Side-chain substitutions in a nanobody against a MADF domain-containing protein

The target was a MADF domain-containing protein from Araneoidea, possibly a single domain of it. The site comprised helical surfaces, rich in leucine and lysine, and the loop between them. The binder was a nanobody (VHH).

Target sequence: MINSETLIALVHSNPELWDVGNMNYPNKSRRLKAWVCIAEKLGVTVEAAKSRWTNLRDLFRRELKKTLRMVKETGDPNAHEPRWRHFKSMLYLKDQMAKYETANCLQYDESLYPQTILGEP

Starting nanobody: QVQLQESGGGLVQPGGSLRLSCAASGSISDFGITGWYRQTPGNQRELVATIIFGVFPHYADSLKGRFTISRENAENTVYLQMNSLKPEDTAIYYCKYVELGFGGPSKSYWGQGTQVTVSS

A model of the two together, with the target as the first chain:
């Protein structure tokens, strides 16, 4: 059983796991050491911690994209408020997600990835 | 409690540029949405641009890339850079901040407006 808020905080403390600008982001040994430490603190396997993180990150991305779409479609910033309970604690990912959305041609170009993979439509 | 003050408006010739500033007297949260709206006499305020969570810009379709919204990191100021201005951009420009509530009510704040006039 993984406490999601604890996992979110532990990943935040290890920038090599989420900040593409971190010098150790491509360093497989440093990333593995970070995951081993996280998994040990949580009392789970590395695979379980990674799997939960992937799920949380996907849920965050989905909620963020829904919020951005609803503001765009209604022209009303009050039209949709993110309600997913971990959204605030994961918002430290916003700068990485903003680089992706702005570039549009890197990892998440609309022409390369169908919108149905991320939820609506 | 947030109070917003716009500045940077004025008279400019067609093709010119202006940079509007929206300074906040309170903290602008990463969980909020700040935007610029404009209004001509007899019409409702229309959206110009928003910056969502401090980092995701959105623009009204009619701008055609002439305007850029930005927020300074660790600053309580949001900017609207307006380039290639046209007479139809003449309006009072208002800043709006929406502080989202997670489980509580969202709050909206408006500035007093700054006049932008584009004429020969």

Numbering ran sequentially along each chain, without an antibody scheme. All structures and binding outcomes here were computed, and none was measured. Each trial altered the parent sequence, meaning the best design so far, and was compared with it.

Trial 1. The substitution p.Phe56Tyr changed a CDR2 ring that lay against target Leu64, Leu68, Lys94, Met97 and Ala98. It shifted predicted binding unfavorably. Tyrosine hydrogen-bonded to the backbone of Lys94 and Ala98 but lost Met97, suggesting that a hydroxyl suited this largely nonpolar patch poorly.

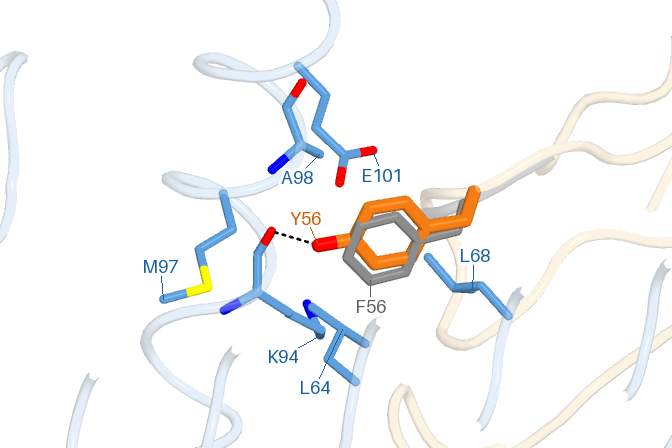
Binder p.Phe56Tyr near target Leu64, Leu68 and Met97, with the old side chain gray, the new one orange and target residues blue. Each close-up shows one of several predicted models, with close polar atoms joined by dashes; the description keeps to bonds found in a majority of the models.

Trial 2. The binder was altered by p.Ile33Leu + p.Phe102Leu + p.Gly103Gln. In CDR1, Ile33 touched target Pro77. In CDR3, Phe102 met Pro82, Phe87 and Lys88 and made a backbone hydrogen bond to Glu81, which Gly103 grazed. The predicted grip stayed about the same, and the parent was kept. Leu33 retained Pro77, Leu102 only brushed the target, and Gln103 made no lasting contact. Binder Phe31 gained Pro82 and Phe87, perhaps compensating.

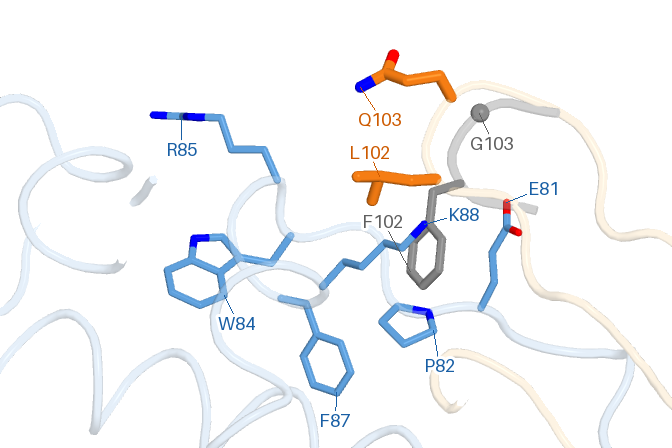
Binder p.Phe102Leu + p.Gly103Gln near target Glu81, Pro82 and Phe87.

Trial 3. At the base of CDR3, p.Lys96Trp replaced a lysine that grazed target Asn78. Predicted affinity went down sharply. The model could not place the binder reliably. So light a contact did not explain this, although the bulky indole may have disturbed the loop.

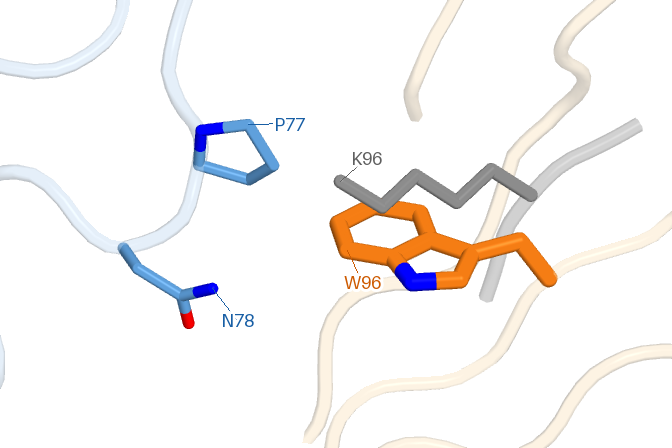
Binder p.Lys96Trp with target Pro77 and Asn78.

Trial 4. The p.Asp30Ser variant changed a CDR1 residue that formed a salt bridge with target Lys94. The predicted result was parity with the parent, which was retained. Serine hardly reached Lys94, so the bridge appeared dispensable, though new contacts from binder Leu100 and Phe102 may have offset its loss.

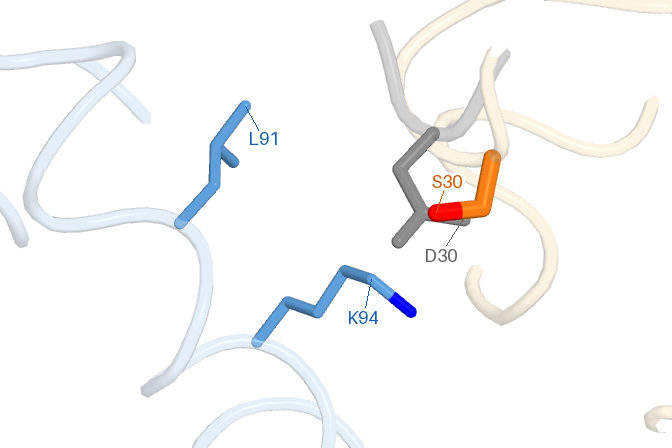
Binder p.Asp30Ser beside target Leu91 and Lys94.

Trial 5. The substitution p.Asp30Ile replaced the same partner of target Lys94. This form was predicted to grip less tightly. Isoleucine still rested on Lys94. Since serine had also lacked the salt bridge, the likelier problem was a branched, nonpolar group beside a charged amine.

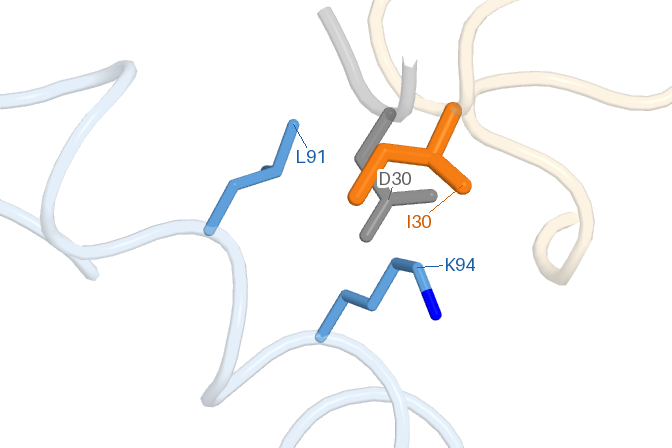
Binder p.Asp30Ile beside target Leu91 and Lys94.

Trial 6. In CDR2, p.Phe53Asn was evaluated at a ring nestled among target Leu64, Thr67, Pro82, Phe87 and Leu91. The computed call was strongly unfavorable. No dependable binding arrangement emerged, probably because a small polar amide could not fill this hydrophobic pocket.

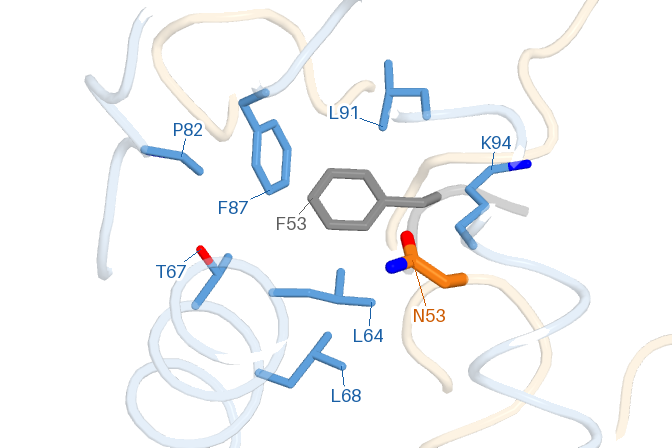
Binder p.Phe53Asn with target Leu64, Phe87 and Leu91.

Trial 7. The substitution p.Phe53Val put a small nonpolar residue in place of the ring in that pocket. It shifted predicted binding very unfavorably. The binder's position was again uncertain. Together with trial 6, this suggested that the pocket needed bulk as well as hydrophobicity.

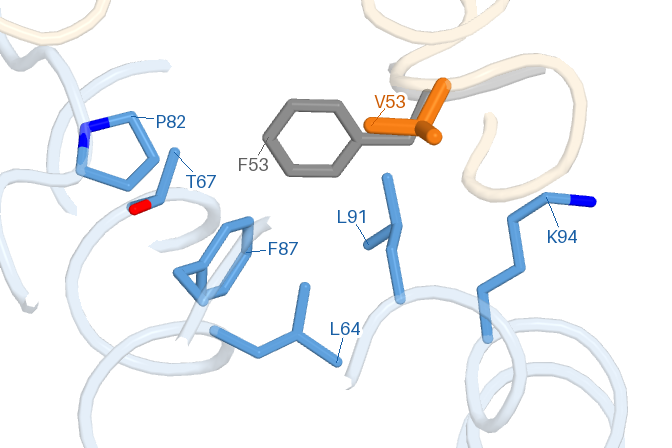
Binder p.Phe53Val, laid onto the earlier design's pose, near target Leu64, Phe87 and Leu91.

Trial 8. The binder was altered by p.Leu100Tyr, at a CDR3 residue that only skimmed target Pro77, Glu81 and Pro82. Its predicted grip tightened, and the variant became the parent. Tyrosine lay against Glu81 and Pro82 and hydrogen-bonded to the Pro77 backbone. A broad ring with a polar tip apparently suited a loop offering both proline surface and accessible backbone.

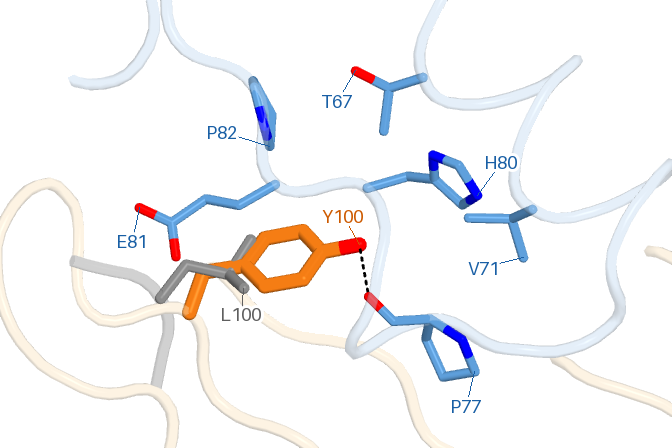
Binder p.Leu100Tyr with target Pro77, Glu81 and Pro82.

Trial 9. The substitution p.Ser106Gln lengthened a CDR3 side chain that hydrogen-bonded to target Glu81. Predicted affinity went up, and the change was carried forward. Glutamine bonded to both Asn78 and Glu81, probably because its longer amide, both donor and acceptor, could span them.

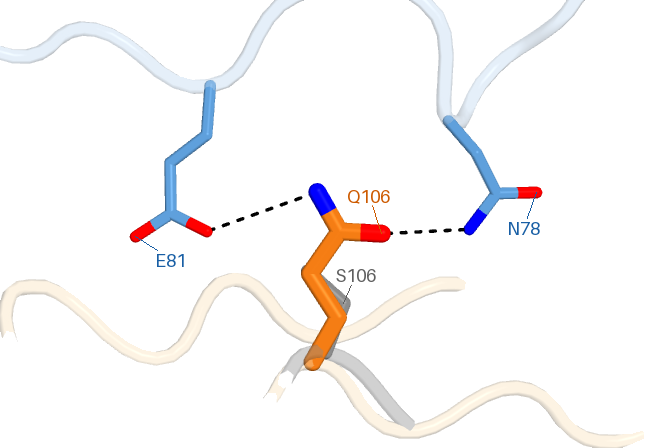
Binder p.Ser106Gln with target Asn78 and Glu81.

Trial 10. The p.Ile33Lys variant changed the CDR1 residue resting on target Pro77. The predicted result was a loss relative to the parent. Lysine hydrogen-bonded to Asn78 and the Pro77 backbone, but binder Lys96 and Val98 lost their contacts with Asn78. The newcomer may have displaced existing partners.

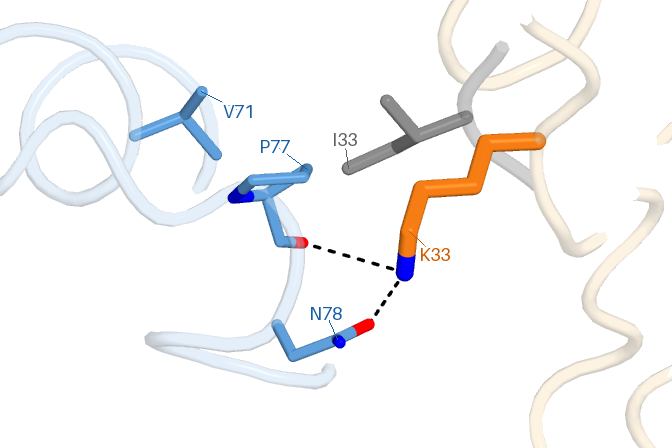
Binder p.Ile33Lys near target Val71, Pro77 and Asn78.

Trial 11. The substitution p.Tyr100Leu removed the ring that met target Pro77, Glu81 and Pro82. This form was predicted to grip less tightly. Leucine kept only Glu81, and binder Lys96, Gln106 and Ser108 all lost hydrogen bonds to Asn78. Tyrosine therefore seemed to steady the surrounding network too.

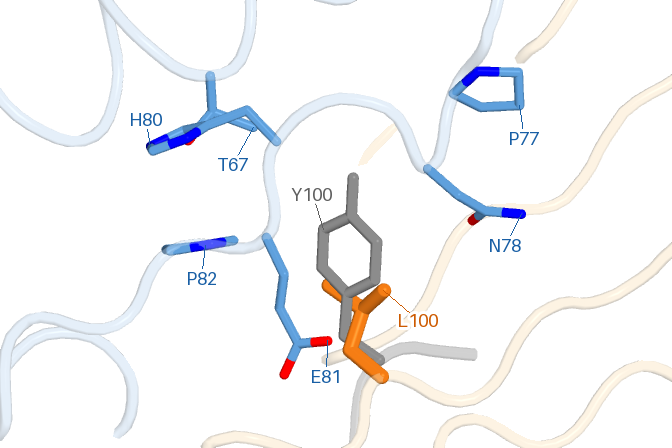
Binder p.Tyr100Leu with target Pro77, Asn78, Glu81 and Pro82.

Trial 12. In CDR3, p.Phe102Tyr + p.Gly103Tyr + p.Gly104Thr was evaluated. Phe102 touched target Pro82, Phe87 and Lys88 and bonded through its backbone to Glu81; Gly103 grazed Glu81, and Gly104 had no stable partner. The computed call was favorable, and all three entered the parent. Tyr102 kept the Glu81 bond and turned to Arg85, resting on it and hydrogen-bonding to its backbone, while binder Phe31 gained Glu81, Pro82 and Phe87. Tyr103 and Thr104 made no lasting contact, but replacing glycines may have stiffened the loop. No substitution could be credited alone.

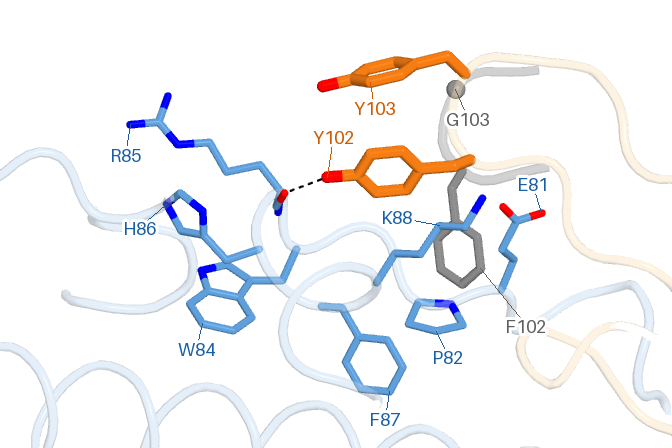
Binder p.Phe102Tyr + p.Gly103Tyr near target Glu81, Arg85 and Phe87.

Trial 13. The substitution p.Val98Ser changed a CDR3 residue lying against target Pro77 and Asn78. It shifted predicted binding unfavorably. Serine hydrogen-bonded to Asn78 but left Pro77, and binder Tyr102 and Gln106 lost their bonds to Glu81. Valine's nonpolar bulk probably helped seat the loop.

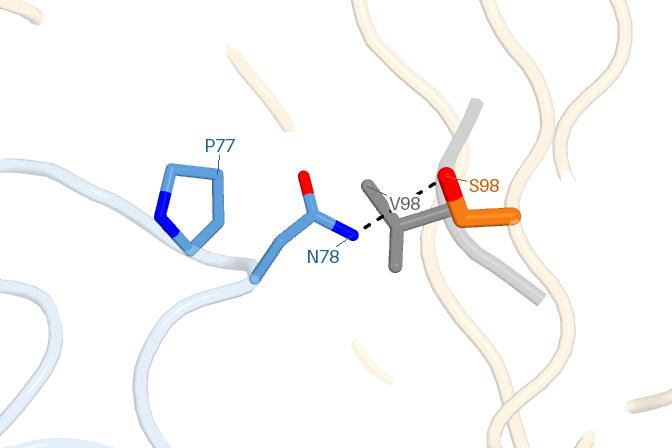
Binder p.Val98Ser with target Pro77 and Asn78.

Trial 14. The binder was altered by p.Phe56Lys, where the ring now contacted target Leu64, Leu68, Met97 and Ala98. Its predicted grip loosened greatly. The complex could not be modelled with confidence. A charge presumably suited this patch even less than the hydroxyl of trial 1.

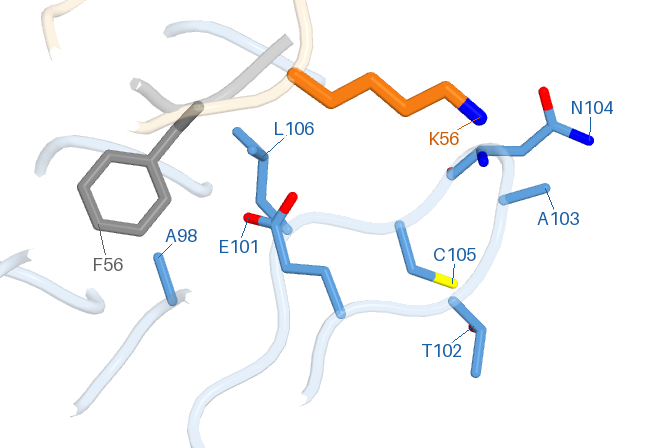
Binder p.Phe56Lys with target Ala98, Glu101 and the residues following them.

Trial 15. The combination p.Ile52Phe + p.Phe56Tyr + p.Gln106Ser changed Ile52 of CDR2, which touched target Leu68 and Val71, along with Phe56 on the nonpolar patch and Gln106 between Asn78 and Glu81. Predicted affinity went down steeply, and no reliable placement was found. Tyr56 and Ser106 had each been the poorer option earlier, so crowding by Phe52, though plausible, could not be singled out.

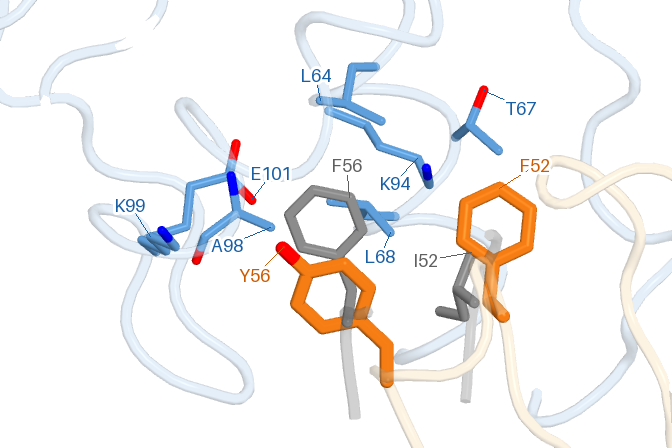
Binder p.Ile52Phe + p.Phe56Tyr near target Leu64, Leu68 and Ala98.

Trial 16. The p.Val55Gly variant removed a CDR2 side chain resting on target Lys94 and Ala98. The predicted result was a large loss. The model settled on no trustworthy arrangement. Glycine may have both removed packing and loosened the loop carrying binder Phe53 and Phe56.

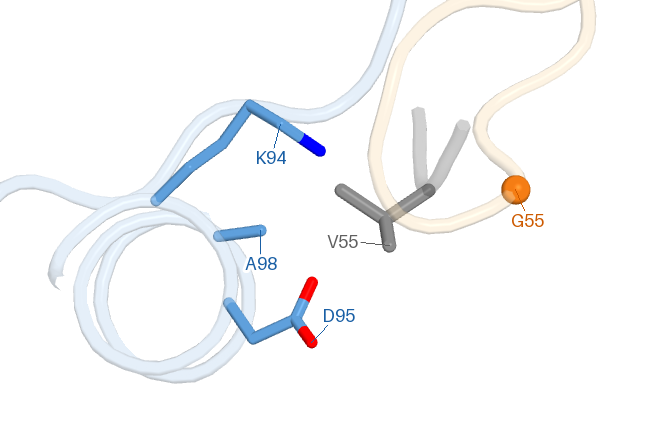
Binder p.Val55Gly near target Lys94, Asp95 and Ala98.

Trial 17. The substitution p.Phe31Ile replaced a CDR1 ring spanning target Glu81, Pro82, Phe87, Lys88 and Leu91. This form was predicted to grip far less tightly. Isoleucine retained only Lys88 and Leu91, and binder Phe53 lost Pro82. The ring's reach seemed necessary to cover loop and helix together.

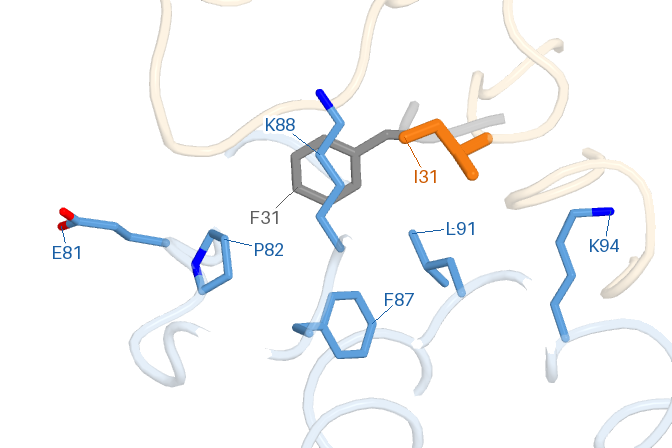
Binder p.Phe31Ile with target Pro82, Phe87, Lys88 and Leu91.

Trial 18. The substitution p.Gln106Glu was evaluated at the amide bonded to target Asn78 and Glu81. The computed call was strongly unfavorable. Glutamate kept a hydrogen bond to Asn78 but lost those to its backbone and to Glu81. Its negative charge lay close to that of Glu81, making repulsion the likely cause.

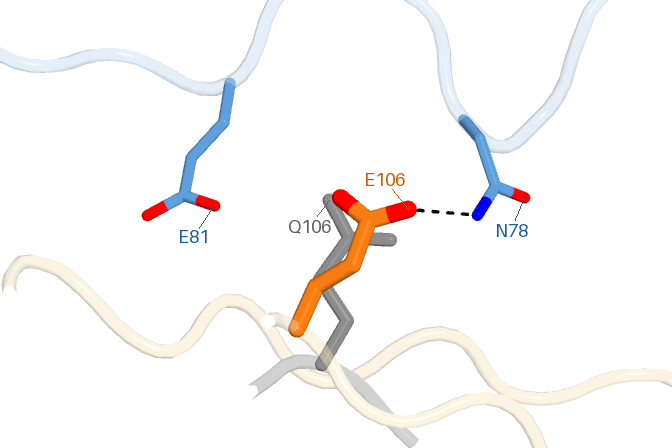
Binder p.Gln106Glu with target Asn78 and Glu81.

The best design was that of trial 12, carrying p.Leu100Tyr + p.Phe102Tyr + p.Gly103Tyr + p.Gly104Thr + p.Ser106Gln, all in CDR3. It was predicted to bind far better than the start, with a confidently modelled interface.

Final nanobody: QVQLQESGGGLVQPGGSLRLSCAASGSISDFGITGWYRQTPGNQRELVATIIFGVFPHYADSLKGRFTISRENAENTVYLQMNSLKPEDTAIYYCKYVEYGYYTPQKSYWGQGTQVTVSS

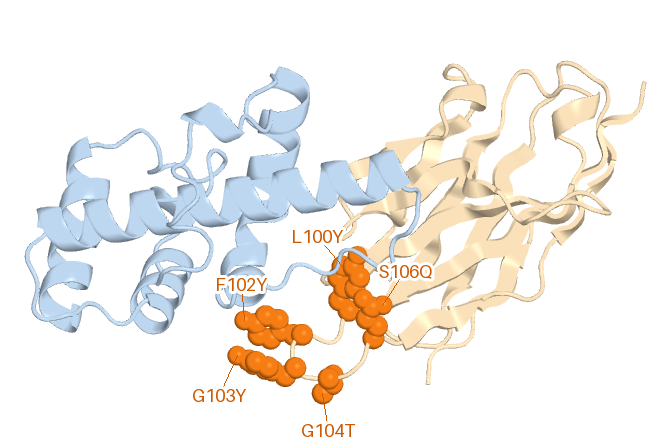
The whole final complex, with the target pale blue, the binder pale orange and side chains that differ from the start as orange spheres.

Against the target's helices, the predictions favored a large nonpolar surface: phenylalanine at binder positions 31, 53 and 56, flanked by Ile52 and Val55. Smaller side chains at 31, 53 or 55 were costly, as was a hydroxyl or charge at 56. At the edge, position 30 accepted aspartate or serine better than isoleucine.

Against the target's loop, they favored nonpolar Ile33 and Val98 over Pro77, tyrosine at 100, and neutral glutamine at 106 linking Asn78 and Glu81. Tyr102 was supported only together with Tyr103 and Thr104. They disfavored tryptophan in place of Lys96, an acid beside target Glu81, and new hydrogen bonds obtained at the expense of existing contacts.